# A minibinder on the helical face of a Sel1 repeat protein

The binder covers a broad, mostly helical surface of a Sel1 repeat family protein from Gammaproteobacteria, where aromatic and aliphatic side chains are interspersed with charged ones. All the structures and changes in binding described here come from prediction, not measurement.

Target sequence: MLENQSTSQMQKNIFNNAFDKWKQGDEENSVPIFKKLAKDGHVMAQLILGHHYHRENDIQQAIKWYKKAALSREPNAYLSLAMIYDPTNLLNANGARCAFIDAVEAQNSYIRAFKGFLWRATNGEPDAMSMLADFYAGGMGIETNLEKYKYWRDQTYIFHTGKPFDEQDWIS

Starting binder, 64 residues: MSELQKETPEWMLKEIREDIKELKERGHSKSEIVQYLTKKYAFLFNGVDEQFDFKKLANELVDE

Modelled complex:
Amino acid sequence: MLENQSTSQMQKNIFNNAFDKWKQGDEENSVPIFKKLAKDGHVMAQLILGHHYHRENDIQQAIKWYKKAALSREPNAYLSLAMIYDPTNLLNANGARCAFIDAVEAQNSYIRAFKGFLWRATNGEPDAMSMLADFYAGGMGIETNLEKYKYWRDQTYIFHTGKPFDEQDWIS
Amino acid sequence: MSELQKETPEWMLKEIREDIKELKERGHSKSEIVQYLTKKYAFLFNGVDEQFDFKKLANELVDE
């Protein structure tokens, strides 16, 4: 009886406990749990594994797990892939990482990340609003657009302050 | 040490600070560095705690 509804809550609790351990540096008691969750389709666990393998300079495994997260259309997965493929990323100058640079895949990944963040921002997610402003300001996979940058910057400000945009407050 | 820094694991702060040092040595602006850090790290914070302001943390660390 409790198992059906508690299965999703149980997985969330399992993830949170493992994440706390991982933040404390306890990979022995966290990474195996993330692997189990990631194999079962847990998107955030898939992203964490991608980051874990990226830190260990195992870029093939990092790409594998980011691609699995991208199957769920997770924009952070596409963004992480874009950074791996991006020839302008300074950290990609490392020898082993140079083998994975692919400007076409970087551009495609940035576009897909943009579309995912656009969807989430238009559905009211404040972190996505902030990220979308960055995309328009920086031209990541898209053309820069000052008008749309200002729009999403303002929406982010309104969400956090509850007030109309105030440039003086923003600057300070 | 700010509250955001106290809530951040030491190994992550070390990694972020190393990236900042390298990007500053390469002549990147504060805004470029914050954008890079956001792309690389923000999901590790926002995916579990929507209230964690990663950009505020990144700006603080760049200003050190």

The binder's helix 2 runs from the target's W22 and R55 to its L90 and L91. Helix 3 supplies much of the nonpolar contact, and helix 4 reaches the target's D134. Each mutant is built on, and compared with, the best design so far, which I call the working design.

## 1. N46E

N46E is predicted to be severely detrimental to binding. The binder's N46, in helix 3, rests against the target's D127, and with glutamate there the complex can no longer be modelled reliably. Repulsion between neighboring carboxylates is the likely cause.

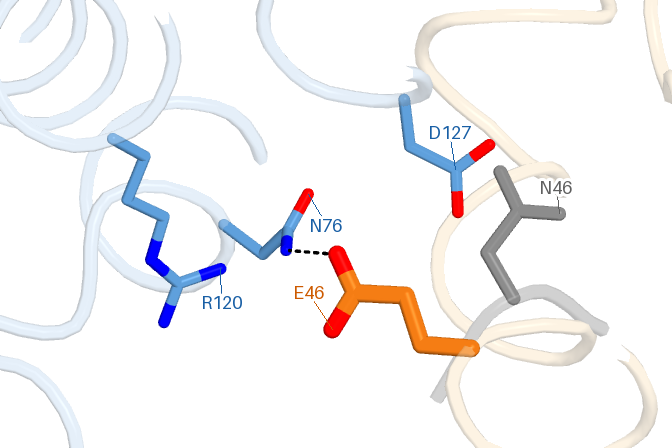
N46E near the target's N76, R120 and D127, with the old side chain gray, the new one orange and target residues blue. These views use one predicted model apiece and draw its polar contacts as dashes; some don't hold up in repeat predictions, and the text doesn't count them.

## 2. K55L

K55L yields a binder expected to grip the target far less firmly than the working design. The helix 4 lysine forms a salt bridge with the target's D134, and leucine has no charge to offer an aspartate. No dependable docking emerges, which suggests that the ion pair helps position the binder.

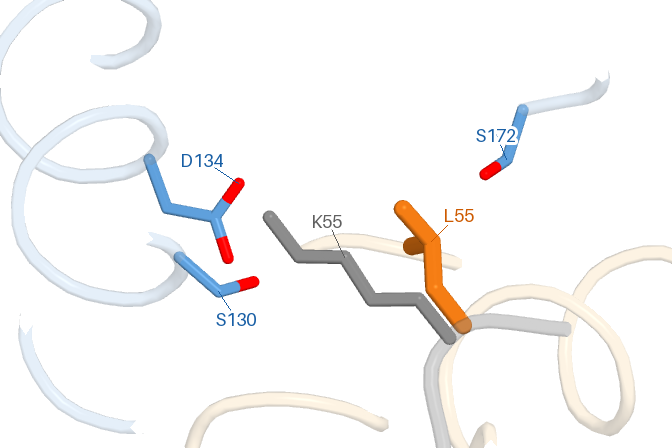
K55L with the target's S130, D134 and S172.

## 3. N46A

The N46A variant's predicted binding parallels that of the working design. Alanine touches the target's D127 just as asparagine does, so the amide seems dispensable in this setting. That fits the idea that glutamate's trouble is its charge or length. We keep N46.

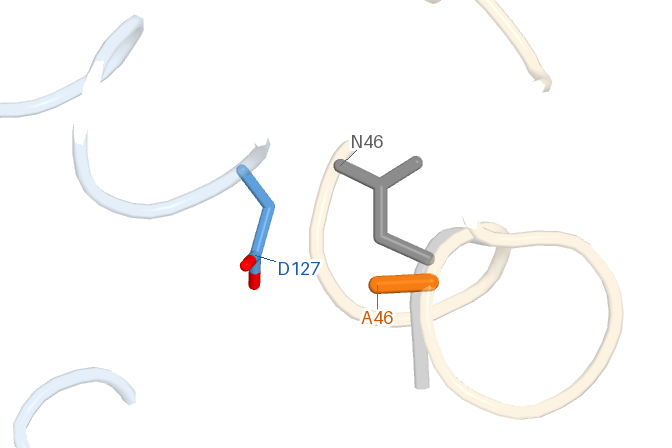
N46A beside the target's D127.

## 4. G47M

G47M appears beneficial to binding in the model. The helix 3 glycine only grazes the target's M44, whereas methionine reaches into a hydrophobic patch formed by the target's F15, F19, M44, L47 and I48. A flexible, nonpolar side chain suits such a surface, and burying it probably explains the gain, perhaps helped by methionine's greater helix propensity. The binder's Q35 also comes into contact with the target's D134. This mutant becomes the working design.

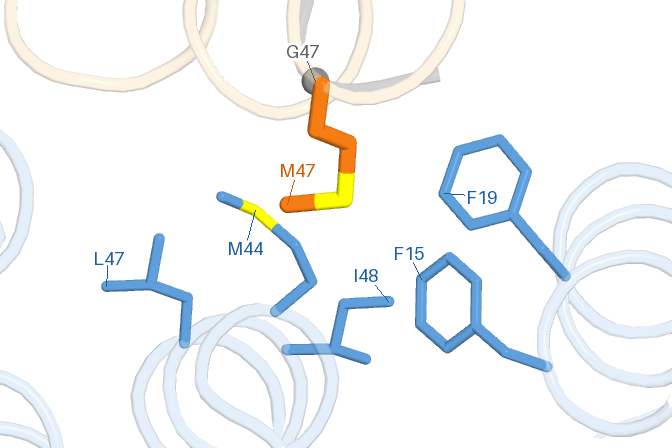
G47M among the target's F15, F19, M44, L47 and I48.

## 5. P9Y/Q35N/K39P/F43L

P9Y/Q35N/K39P/F43L gives a binder predicted to hold the target much more weakly. Before the swaps, the binder's P9 meets the target's K23 from a loop. Along helix 3, Q35 lies against the target's D134, K39 across its L79, M83 and M140, and F43 against its L47 and N76. The mutant has no trustworthy placement. I suspect the proline within a helix, but these swaps cannot be separated.

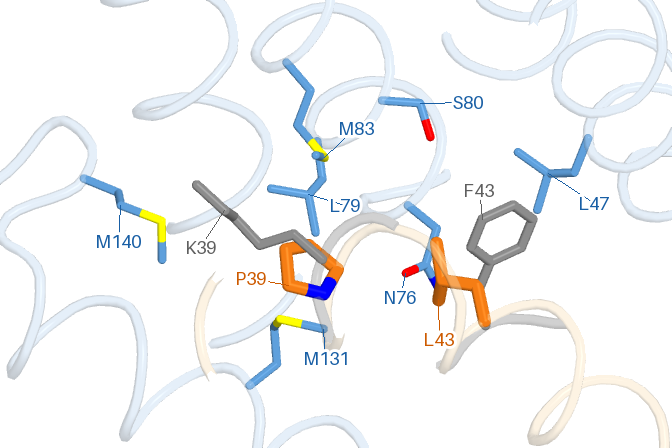
F43L and K39P laid onto the earlier design's pose, near the target's L47, N76, L79, M83 and M140.

## 6. H28K

The H28K variant's computed binding matches that of the working design. This loop position leans on the target's L90 with either residue, and lysine's methylenes can presumably stand in for the ring. H28 stays.

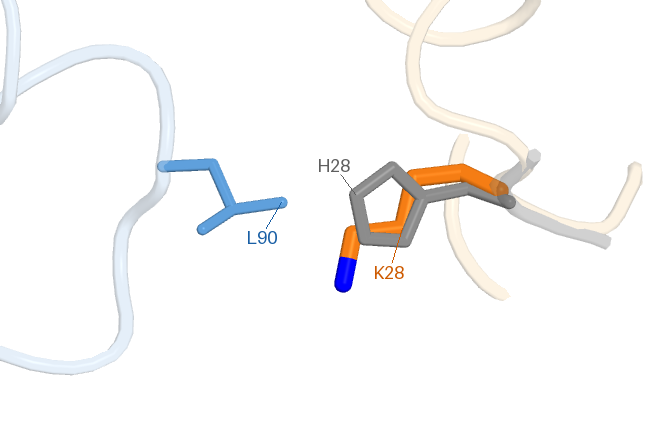
H28K against the target's L90.

## 7. E15R

E15R looks strongly detrimental to predicted binding. The helix 2 glutamate forms a salt bridge with the target's R55. Arginine still lies against that residue, but puts one positive charge beside another, and trading attraction for repulsion is the natural explanation. The binder's Y41 also loses touch with the target's H51.

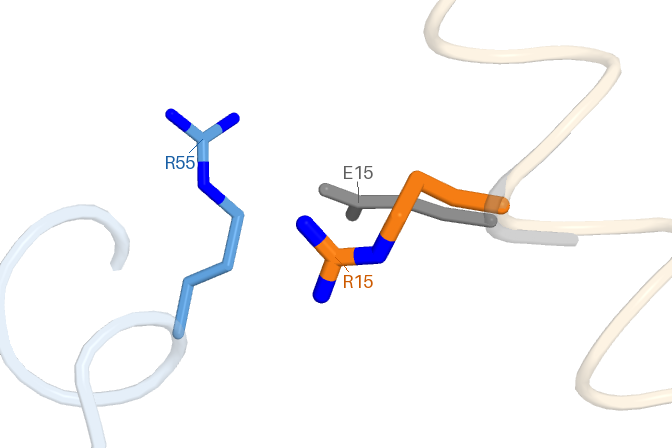
E15R next to the target's R55.

## 8. P9Q/E15V/Y36M/F43I

P9Q/E15V/Y36M/F43I produces a binder with a far weaker predicted grip. The swaps alter the loop contact with the target's K23, remove the charge that pairs with its R55, and replace the helix 3 rings that cover its M83 and L91 (Y36) and its L47 and N76 (F43). The model finds no convincing arrangement, and any of these changes could contribute.

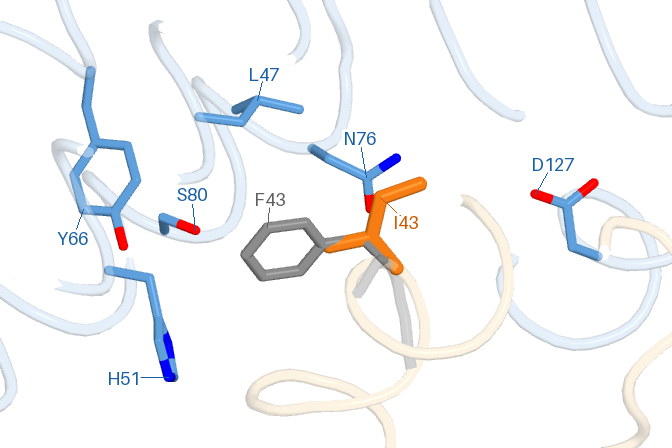
F43I laid onto the earlier design's pose, near the target's L47, H51 and N76.

## 9. K55H

The K55H variant's modelled binding falls far short of the working design's. By now the lysine hydrogen-bonds to the target's S130, both side chain and backbone, as well as pairing with D134. Histidine, shorter and mostly neutral, gives this up for packing and hydrogen bonds with the target's W170, while the binder's K30 bonds to the backbone of the target's I171.

These contacts at the target's C-terminal tail apparently do not compensate. The binder's W11 also loses a hydrogen bond to the target's W22 backbone, and Y41 leaves the target's H51. As with leucine, the missing positive charge seems the main cost.

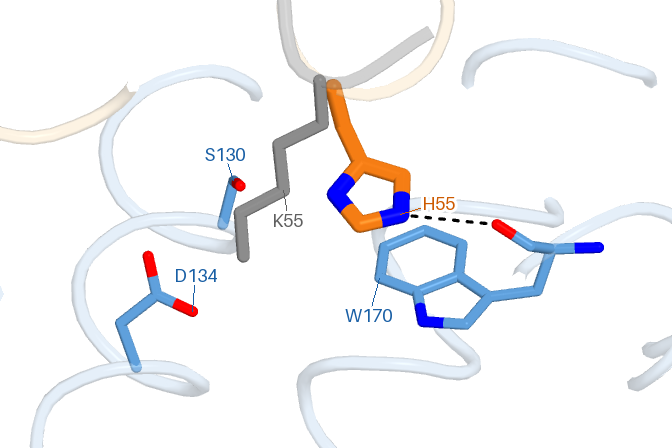
K55H with the target's S130, D134 and W170.

## 10. N46A

N46A, now alongside M47, is predicted to be detrimental to binding. Alanine still touches the target's D127, but the binder's Q35 leaves the target's D134, while V48 and E50 gain contacts with the target's K23 and P126, respectively. The contacts do not clearly explain the loss. Still, a swap that is neutral in one background need not be so once its neighbor changes.

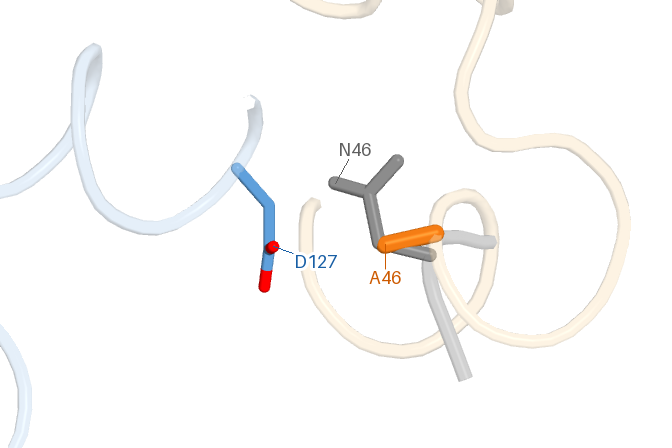
N46A and the target's D127.

## 11. Q51N

Q51N yields a binder expected to grip about as firmly as the working design. The shorter amide, in the loop after helix 3, still reaches the target's F159. The binder's Y41 slips off the target's H51 and E15 no longer nestles against the target's R55, both at no apparent cost. The working design is unchanged.

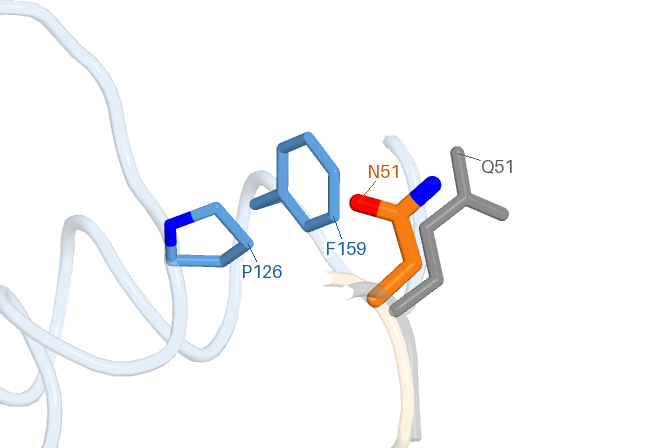
Q51N near the target's P126 and F159.

## 12. E22L/F43W/E50L/F52V

The E22L/F43W/E50L/F52V variant is predicted to underperform the working design badly. Tryptophan keeps F43's contacts with the target's L47 and N76 and adds I48 and H51, and the binder's N46 gains a hydrogen bond to the target's D127. However, L22 only skims the target's L91. In the loop, E50 had been near the target's like-charged E125 and F52 had brushed its H160, and neither replacement makes lasting contact.

The binder's Q35, T38 and M47 also lose the target's D134, M131 and L47, respectively. The larger ring may be displacing helix 3, though no mutant tests it alone.

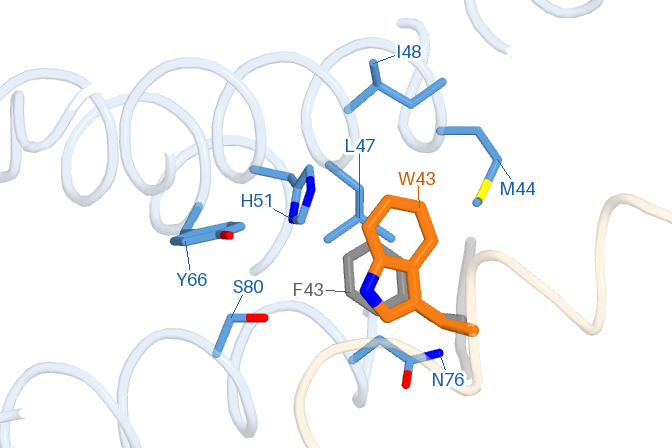
F43W among the target's L47, I48, H51 and N76.

## 13. Q35M/T38N/E50P/Q51N

Q35M/T38N/E50P/Q51N comes out as beneficial to predicted binding. In helix 3, M35 keeps the contact with the target's D134 and extends to G138. N38 stays against the target's M131 and adds a hydrogen bond to D134, a good partner for an amide donor. P50 removes the negative charge near the target's E125, lightly touches its P126 and D127, and may stiffen the loop. N51 remains on the target's F159, while the binder's Y41 again loses the target's H51.

Q51N alone made little difference, so the gain probably involves the other swaps, but I cannot apportion it. The whole set is carried into the working design.

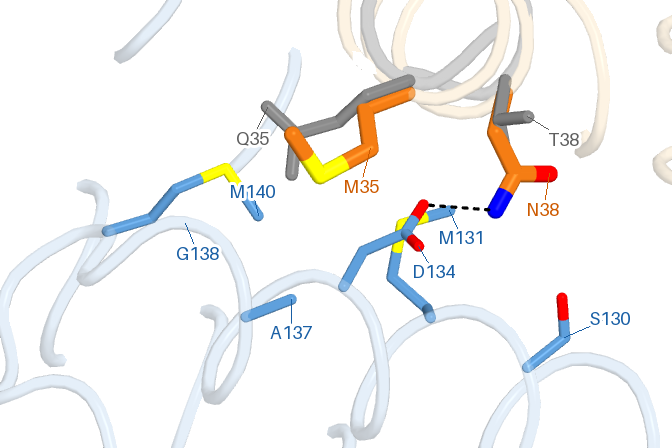
Q35M and T38N with the target's M131, D134 and G138.

## 14. E22M

E22M gives a binder whose predicted grip is essentially unchanged. In helix 2, both glutamate and methionine lie against the target's L91. A nonpolar partner looks better on paper, but the glutamate's methylenes may already supply what is needed. We keep E22.

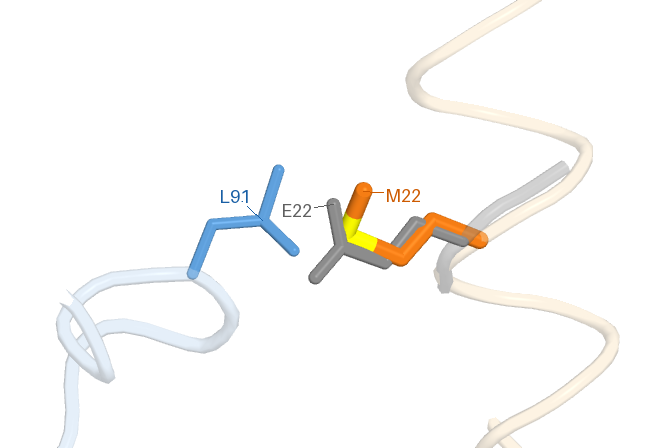
E22M against the target's L91.

## 15. P9A/E15A/L44N/D53A

The P9A/E15A/L44N/D53A variant's expected binding lags far behind the working design's. Alanines replace the residues that meet the target's K23, R55 and H160, and a polar amide replaces the helix 3 leucine lying against its W22 and H51. The complex has no reliable model. Losing the salt bridge and the leucine's hydrophobic contact are plausible causes, neither isolated here.

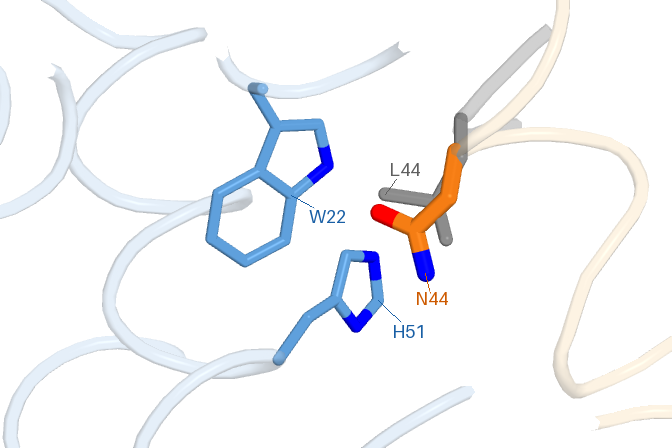
L44N with the target's W22 and H51.

## 16. R26V/N38K/Y41S/L44T

R26V/N38K/Y41S/L44T appears highly detrimental to binding as modelled. V26, in helix 2, touches the target's L90 but cannot make arginine's hydrogen bond to its backbone. K38 forms a salt bridge with the target's D134 but gives up M131. S41 drops an already faint contact with the target's H51, and T44 keeps the target's W22 but not H51.

Elsewhere, the binder's Y36 and F43 gain the target's N89 and I48, while M47, D53 and K55 lose the target's L47, H160 and S130 backbone, respectively. K38 may compete with K55 for the same aspartate, but that is conjecture. An extra salt bridge is no guarantee of a better interface.

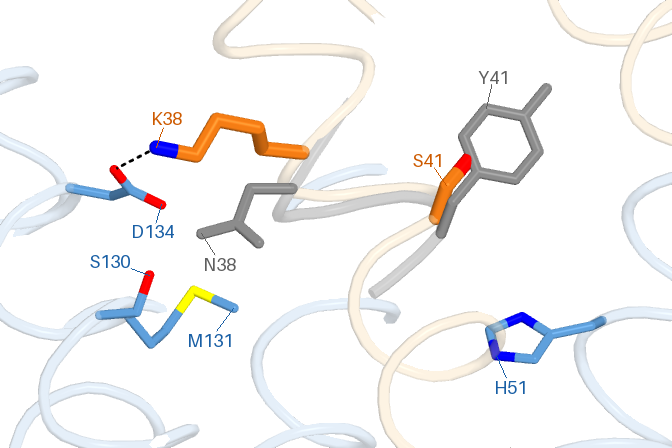
N38K and Y41S with the target's H51, S130, M131 and D134.

## 17. E22I

E22I yields a binder predicted to hold on just as firmly as the working design. Isoleucine contacts the target's L91 as glutamate and methionine do, so this site seems to care little about charge or branching. That also makes E22L a less likely culprit in mutant 12. E22 stays.

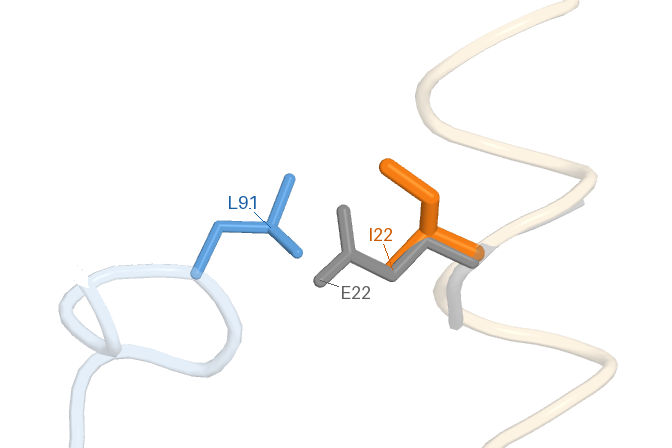
E22I against the target's L91.

## 18. D53F

The D53F variant's computed binding is on a par with the working design's. Phenylalanine keeps this loop's contact with the target's H160 and adds W170. As with K55H, reaching the target's tail brings no evident reward, perhaps because that segment is mobile. D53 is retained.

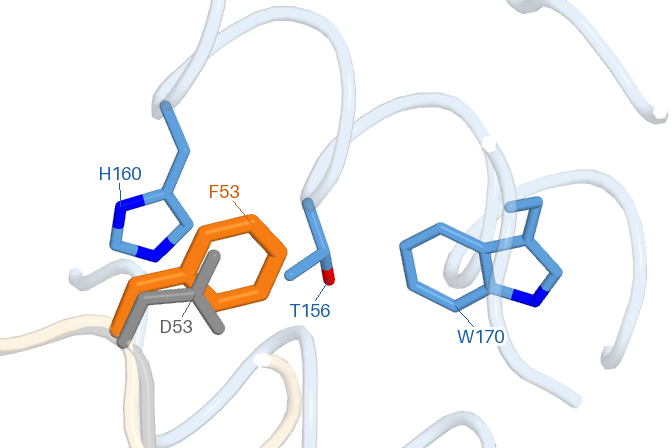
D53F near the target's T156, H160 and W170.

## 19. P9D

P9D is expected to be detrimental to binding. Aspartate touches the target's K23, as proline does, but forms no salt bridge with it. The binder's W11 gains the target's Q24 and G25, and M12 gains its K23, while M47 loses the target's F15. Proline may hold the loop before helix 2 in a shape that seats the binder better.

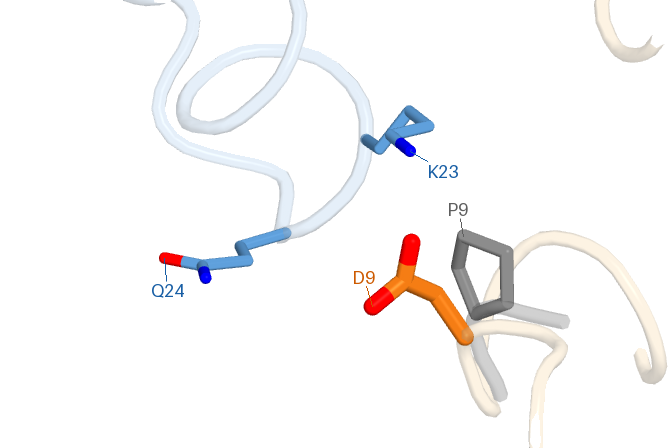
P9D beside the target's K23 and Q24.

## The final design

The best design is mutant 13, which carries Q35M/T38N/G47M/E50P/Q51N relative to the start. Its predicted binding is far better, and its interface is modelled with confidence.

Final binder: MSELQKETPEWMLKEIREDIKELKERGHSKSEIVMYLNKKYAFLFNMVDPNFDFKKLANELVDE

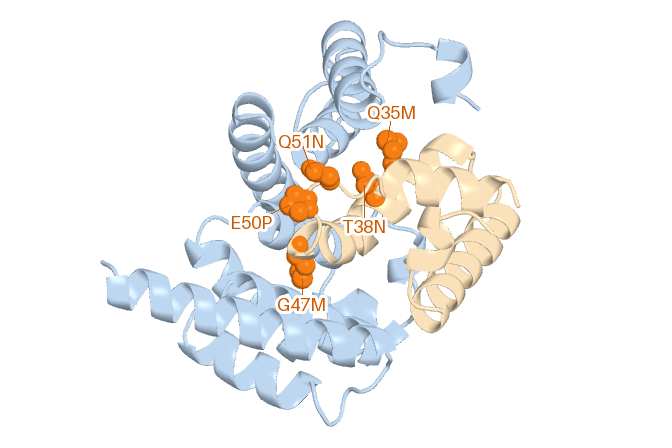
The final complex, with the target pale blue, the binder pale orange and side chains that differ from the start as orange spheres.

## What this target wants

The predictions favor a nonpolar core on helix 3, flanked by matched charges. Methionine at binder position 47, covering the target's F15, F19, M44, L47 and I48, is the only gain traced to a single swap. At the flanks, position 15 needs an acid facing the target's R55, and position 55 does best with lysine, reaching its D134 and S130. M35, N38, P50 and N51 are favored as a group.

The binder's Y36, K39, F43 and L44 supply further packing and are worth keeping, although they were changed only in combinations, all predicted to bind far worse. W11, against the target's W22, K23 and R55, is untested. Proline is preferred to aspartate at binder position 9, and asparagine is the safest choice at 46. Positions 22, 28, 51 and 53 tolerate the single swaps tried.

The predictions argue against an acid beside the target's D127, a base beside its R55, and giving up the salt bridge to D134. Added contacts, whether from a bulkier side chain or at the target's tail, are not enough in themselves, particularly when existing ones are lost in exchange.